# Designing a minibinder against an AlpA family phage regulatory protein

The target is a bacterial AlpA family phage regulatory protein.

Target sequence: MFNNTQQGANMLQTILRLPAVKSESGYSRSTIYLRITQGLWPKPVSLGTRAVGWPAHEVGALNAARIAGKTDEEIRALVAKLEAARKAAI

Starting binder sequence: EEKKFDEEANIKLDTKFFLGIERLGDEKLVEILKKMIDEIGDKGSEEDYKEAVLKFSKIFFKKAKKDKELIEEILKFIKENYPEEFYEKVKKLA

This is the structural model for those sequences.
């Protein structure tokens, strides 16, 4: 394995805990939870022992979508795509 | 077994409350819940969270009194995911 770069295909994926997600997104905790309810933020992944987090690349993708001015409909589609992609990981 | 902060359950409960508020159509409840969640802060304890849930549940159940199914859904989730002592406190508010 020569390079551990590139989005989406990295064998090593960073999982962000809520404080880091707040810092990276600029959202409050309550806004993140509300957006999850609205389909505008991915559901967290379980880290075991009742802890959760979010893959860093998903946070980055959603930040980029917001910066690009994507509509809520486009963001819901992106969230669904990101969540579906989790199931393809092996 | 020691009771630990259950971040996963807490997020699920908060989203159930937001979905319930949407069903009730009460925008004021959205802001109340957001404020209570954010006032706990990043260093808040599980006990701080439980206290906030008790405070919000009292308001929420009063607003939801005509929707028994919604109340029972919330109570069932709490019974299944939180200590019995906490469930009993929340149940008394319903």
């Amino acid at each position: 394995m020569f390079n551990n770069t590139q989005q989406g295909a990295n064998m090593l994926q960073t999982i962000l805990r809520l404080p880091a997600v707040k810092s990276e997104s600029g959202y409050s905790r309550s806004t993140i939870y509300l957006r999850i309810t609205q389909g505008l933020w991915p559901k967290p992944v379980s880290l075991g022992t009742r802890a959760v987090g979010w893959p860093a690349h998903e946070v980055g993708a959603l930040n980029a979508a917001r910066i690009a001015g994507k509509t809520d409909e486009e963001i819901r589609a992106l969230v669904a795509k990101l969540e579906a992609a989790r199931k393809a990981a092996i | 077994e020691e009771k630990k902060f259950d971040e996963e359950a807490n997020i699920k409960l908060d989203t159930k409350f937001f979905l319930g508020i949407e069903r009730l159509g009460d925008e004021k409840l959205v802001e109340i819940l957001k404020k209570m969640i954010d006032e706990i802060g990043d260093k808040g304890s599980e006990e701080d969270y439980k206290e906030a849930v008790l405070k919000f549940s009292k308001i929420f159940f009063k607003k939801a009194k005509k929707d028994k199914e919604l109340i029972e859904e919330i109570l069932k989730f709490i019974k299944e995911n939180y200590p019995e002592e906490f469930y009993e406190k929340v149940k008394k508010l319903a």

Every structure and binding outcome here is computed, not measured.

## Helix 2 and the start of helix 1

Lys34Tyr, in the binder's helix 2, would impair recognition of the target. True?

Prediction: True, modelled recognition is far worse. The lysine rests against target Ser30, whereas the tyrosine variant cannot be placed reliably on the target. A bulky, rigid ring may fit poorly here. The starting design remains the parent sequence, the best so far, on which the next variant is built.

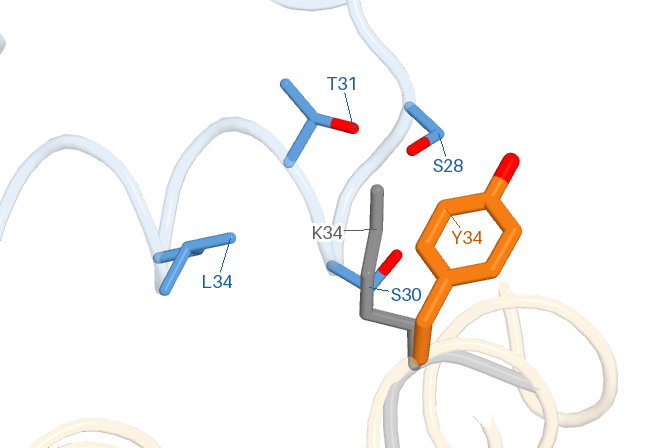
Lys34Tyr laid onto the parent pose near target Ser30 and Leu34, with the old side chain gray, the new one orange and target residues blue. The close-ups each come from a single predicted structure, whose polar contacts are dashed; some don't hold up in repeat predictions, and the text doesn't count them.

Do Phe5Leu and Glu7Asp undermine what the parent sequence already does well?

Prediction: Yes, expected binding is worse, and both are dropped. In helix 1, binder Glu7 forms a salt bridge with target Arg17 and hydrogen bonds to the backbone of target Arg50 and Val52. The shorter Asp7 pairs with Arg50 instead, while binder Asp6 turns to Arg17. In the preceding loop, Leu5 picks up target Arg29 and Tyr33. The segment seems to settle into a poorer arrangement, though either substitution could be responsible.

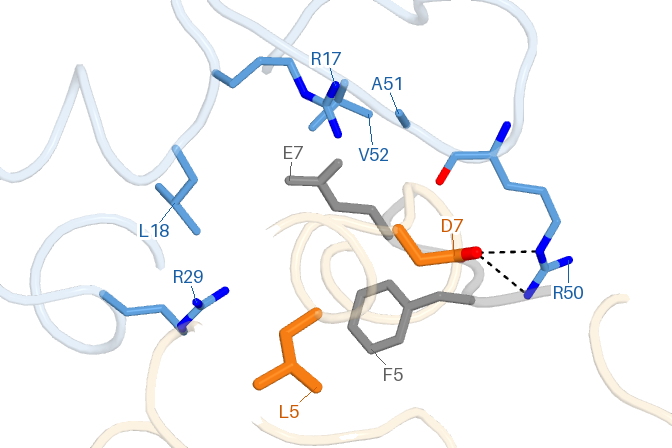
Glu7Asp and Phe5Leu with target Arg17, Arg29, Arg50 and Val52.

Do Leu19Arg, Lys34Pro and Asp38Glu improve complementarity at the interface?

Prediction: No, computed binding worsens sharply, and none is kept. In the parent sequence, Leu19 touches target Thr37, Lys34 touches target Ser30, and Asp38 hydrogen bonds to target Ser28 and Ser30. The variant has no dependable bound structure. Proline may disrupt helix 2, but its effect cannot be separated from the others.

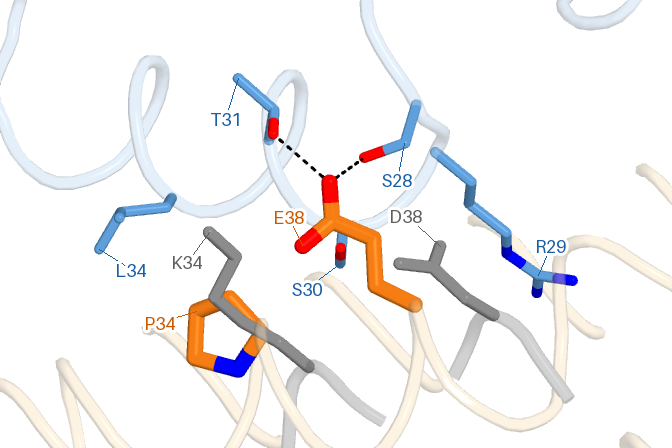
Asp38Glu and Lys34Pro near target Ser28, Arg29 and Ser30.

Does Glu7Trp favour binding or disfavour it?

Prediction: It strongly disfavours modelled binding and is discarded. No convincing complex emerges. Tryptophan cannot replace the glutamate's salt bridge to target Arg17, and its large ring may also disturb the backbone pairing nearby.

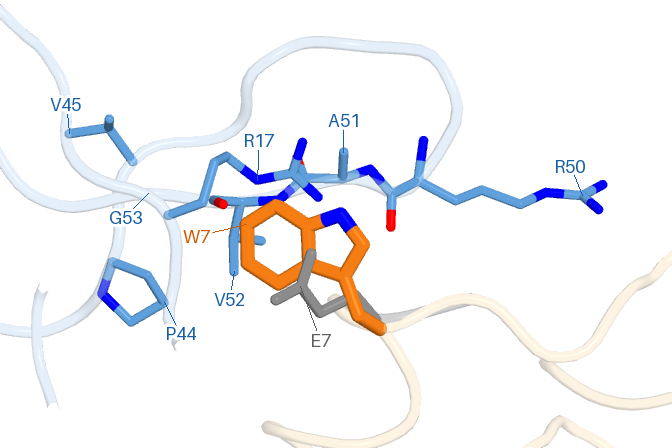
Glu7Trp laid onto the parent pose among target Arg17, Arg50 and Val52.

## Helix 1 and its neighbours

Following Glu1Met and Leu19Lys, how does the binder compare with the parent sequence?

Prediction: It is expected to bind better, and both substitutions enter the parent sequence. Binder position 1 makes no lasting contact before or after, and Lys19 lies against target Thr37 as the leucine does. The contacts do not explain the gain.

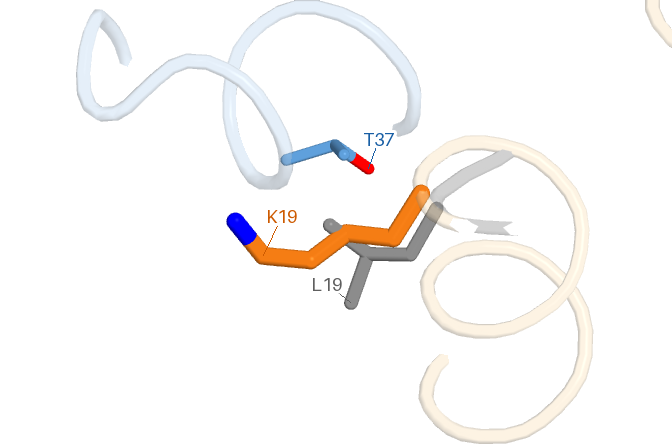
Leu19Lys beside target Thr37.

Would the Glu8Ile variant bind the target better or worse than the parent sequence?

Prediction: Worse in the model, so Glu8 stays. This binder residue pairs its backbone with that of target Arg50 and leans on both Arg50 and Val52. Isoleucine keeps only the Val52 contact. Its branching close to the backbone may hinder the pairing, and it offers no negative charge to complement the arginine.

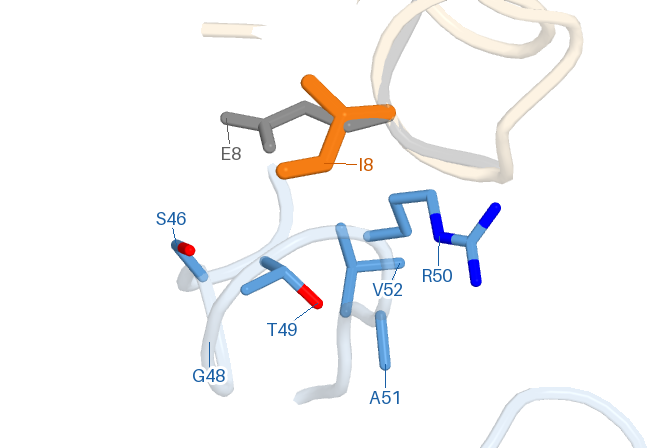
Glu8Ile with target Arg50, Ala51 and Val52.

Together, Ile11Leu, Val30Gln and Gly41Leu would impair recognition of the target. True?

Prediction: Not true; computed recognition improves, and all three are carried forward. Binder Ile11 touches only target Tyr33, while Leu11 also reaches target Pro44 and Trp54, whose rings suit a nonpolar side chain. In helix 2, two glancing contacts become fuller: Gln30 meets target Leu34, and Leu41 meets target Arg29 and Tyr33. Broader packing probably helps, though no single substitution can take the credit.

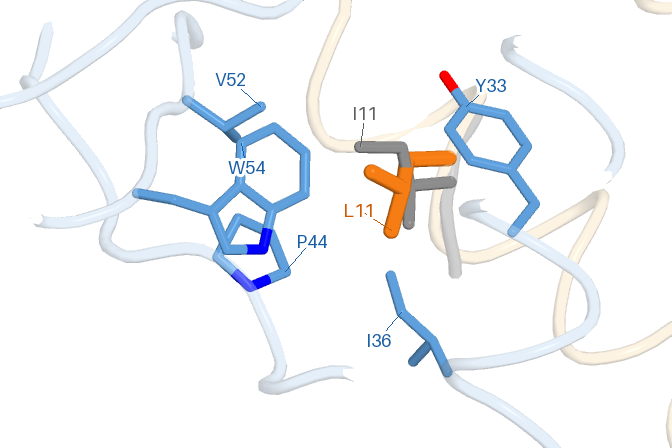
Ile11Leu with target Tyr33, Pro44 and Trp54.

Does Asp14Glu undermine what the parent sequence does well?

Prediction: No, it builds on it, and with better predicted binding it becomes the new parent sequence. Binder Glu14 keeps the aspartate's contact with target Tyr33 and adds a salt bridge to target Arg29. The extra methylene group apparently brings the charge within reach. The gain comes even though binder Ile37 and Leu41 lose their packing against Tyr33, and Leu41 also loosens from Arg29.

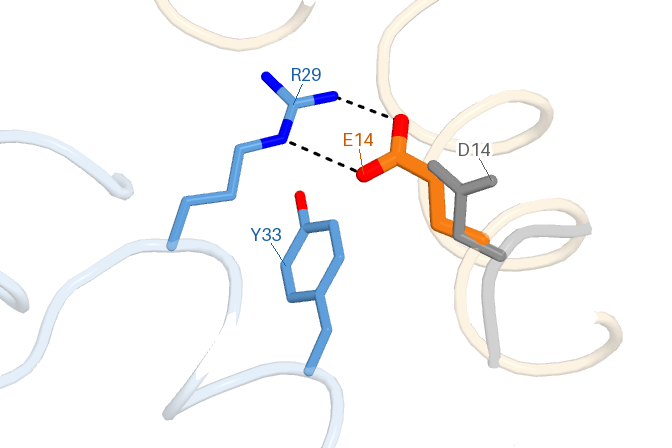
Asp14Glu with target Arg29 and Tyr33.

## Helix 2 beside target Arg29 and Ser30

Does Lys34Met improve complementarity with the target?

Prediction: No, modelled binding is about unchanged, and Lys34 stays. Methionine keeps the contact with target Ser30 and adds target Leu34, to no clear benefit. Since tyrosine fares so poorly here, a slender, flexible shape may matter more than charge.

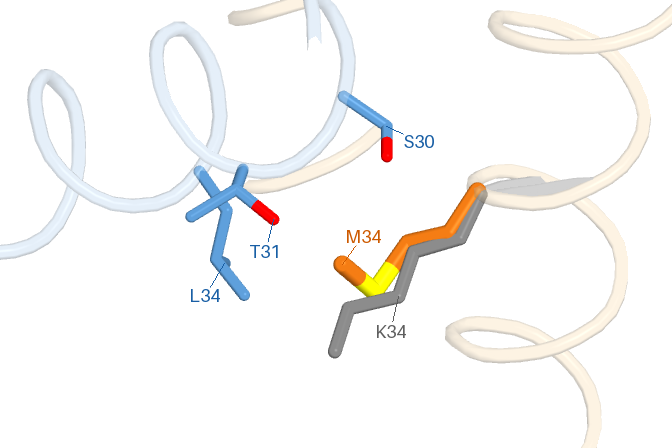
Lys34Met with target Ser30, Thr31 and Leu34.

Do Lys19His and Leu41Asp favour binding or disfavour it?

Prediction: They disfavour computed binding and are left behind. Binder His19 still touches target Thr37. Asp41 gains salt bridges to target Lys22 and Arg29, but its binder neighbour Asp42 loses its own bridges to those same residues. The adjacent acids may be competing for partners, although the histidine could also contribute.

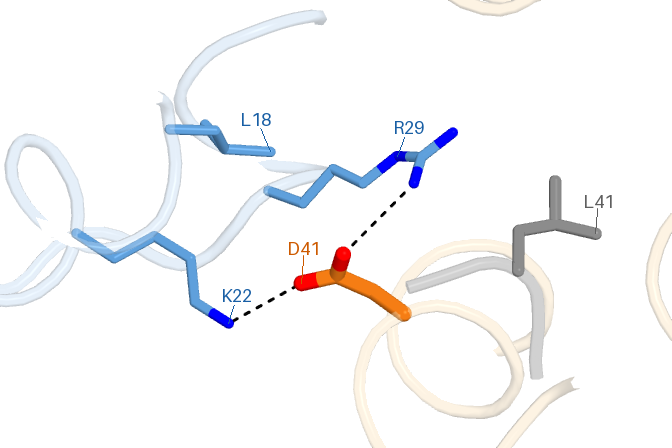
Leu41Asp near target Lys22 and Arg29, with the old binder laid onto the new pose.

Following Asp38Lys, how does the binder compare with the parent sequence?

Prediction: It is expected to bind far worse, so Asp38 is retained. The aspartate hydrogen bonds to target Ser28 and Ser30 and to the backbone of target Arg29 and Ser30. With lysine, no reliable binding arrangement appears. A short carboxylate can accept hydrogen bonds from hydroxyls and backbone amides, and lysine's inability to do so is a likely cause.

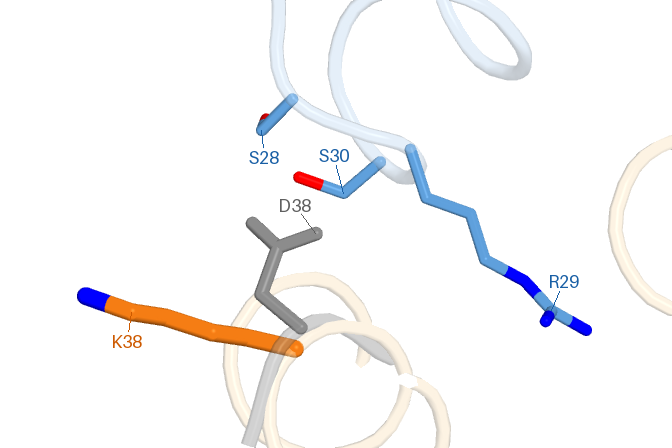
Asp38Lys laid onto the parent pose at target Ser28, Arg29 and Ser30.

## The target's Tyr33 patch and the interface edges

Would a variant with Thr15Arg and Phe18Ser bind better or worse than the parent sequence?

Prediction: Far worse in the model, and neither is adopted. Binder Thr15 lies against target Tyr33 and Thr37, and Phe18 covers target Tyr33 and Leu34. The variant's position on the target is uncertain. Arginine may crowd this surface, serine may leave it uncovered, or both.

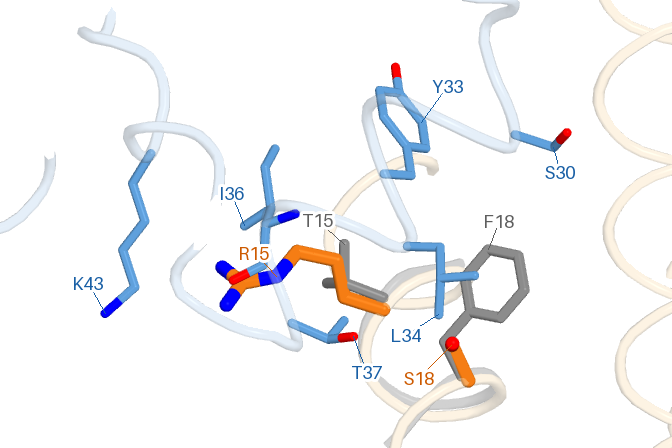
Thr15Arg and Phe18Ser laid onto the parent pose near target Tyr33, Leu34 and Thr37.

Phe18Ala would impair recognition of the target. True?

Prediction: True, modelled recognition is impaired, and Phe18 stays. Alanine still touches target Leu34 but no longer reaches target Tyr33. Because this substitution comes alone, it suggests that the large ring is useful for spanning both residues.

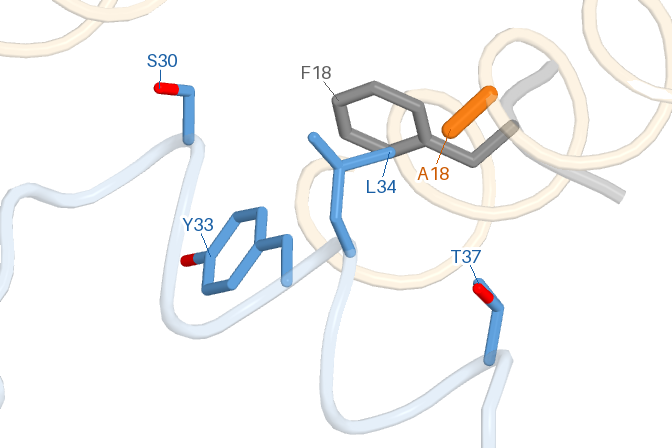
Phe18Ala with target Tyr33 and Leu34.

Does Leu41Arg undermine the parent sequence's fit to the target?

Prediction: Yes, computed binding is far worse, so Leu41 remains. The leucine only grazes target Arg29, and the arginine finds no stable partner. Meanwhile binder Asp38 loses its hydrogen bond to the Arg29 backbone, and binder Asp42 loses its salt bridge and packing with Arg29. The added positive charge may repel that target arginine, so even a position with little contact can disturb its neighbours.

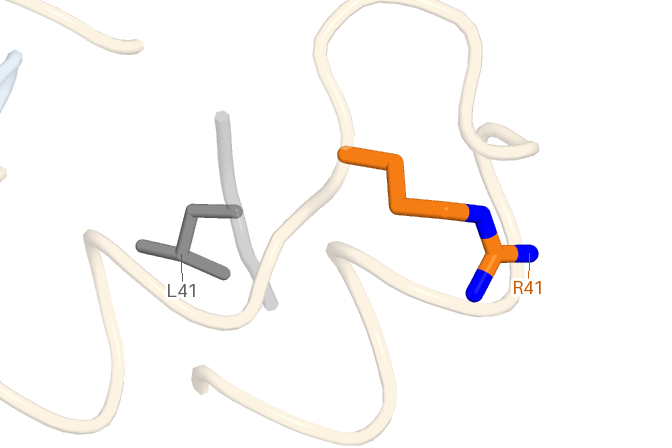
Leu41Arg, with the old binder laid onto the new pose and no target residue close enough to draw.

Does Met1Gln improve complementarity at the interface?

Prediction: No, expected binding is about the same, and Met1 is kept. In the current parent sequence, this loop residue rests on target Arg50, and glutamine does likewise. Either flexible side chain seems adequate.

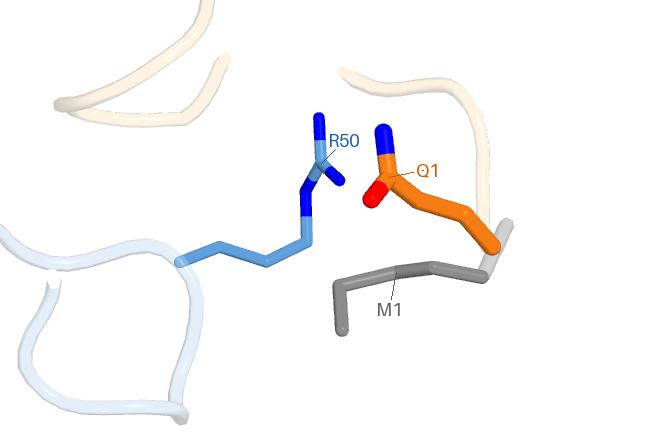
Met1Gln beside target Arg50.

Do Leu11Phe, Phe18Ser and Leu41Ala favour binding or disfavour it?

Prediction: They strongly disfavour modelled binding, and the parent sequence stands. Binder Phe11 keeps target Tyr33 and Pro44 but trades Trp54 for Ile36. Ser18 loses Tyr33 and only brushes target Leu34 and Thr37. A backbone hydrogen bond from Ala41 to target Arg29 and a contact from binder Lys4 to target Arg50 do not compensate. Losing the Phe18 ring probably contributes, as Phe18Ala suggests, but each substitution's share is unknown.

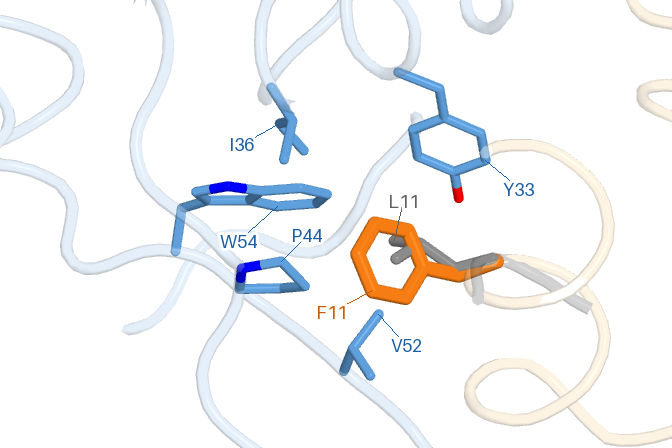
Leu11Phe with target Tyr33, Ile36, Pro44 and Trp54.

## The whole interface

The best design carries Glu1Met, Ile11Leu, Asp14Glu, Leu19Lys, Val30Gln and Gly41Leu. It is predicted to bind far better than the starting design, with a confidently modelled interface.

Final binder sequence: MEKKFDEEANLKLETKFFKGIERLGDEKLQEILKKMIDEILDKGSEEDYKEAVLKFSKIFFKKAKKDKELIEEILKFIKENYPEEFYEKVKKLA

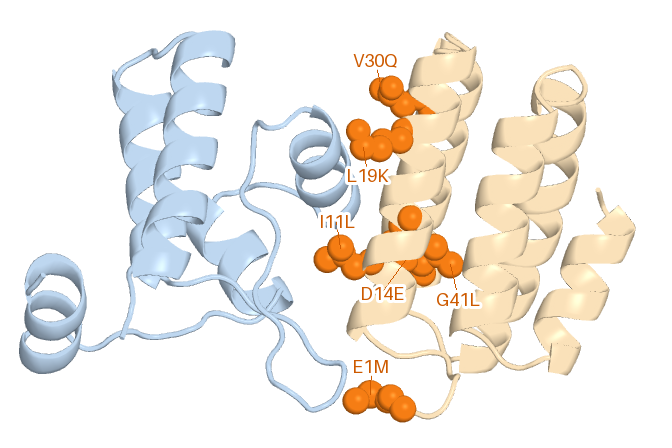
The final complex, with the target pale blue, the binder pale orange and side chains that differ from the start as orange spheres.

The predictions favour a binder that covers the target's Tyr33 patch and places acids against the surrounding basic residues and serines. Nonpolar Leu11 reaches target Tyr33, Pro44 and Trp54, aromatic Phe18 spans Tyr33 and Leu34, and compact Thr15 sits between them.

Among the binder's acids, the predictions favour glutamate at position 7 for target Arg17, at 8 beside target Arg50, and at 14 for target Arg29. They favour aspartate at 38 for target Ser28 and Ser30, and leaving Asp42 paired with target Lys22 and Arg29. Position 1 accepts methionine or glutamine, and position 34 lysine or methionine.

The predictions argue against bulky rings at binder positions 7 and 34, isoleucine at 8, a small side chain at 18, and positive charge at 38 or 41.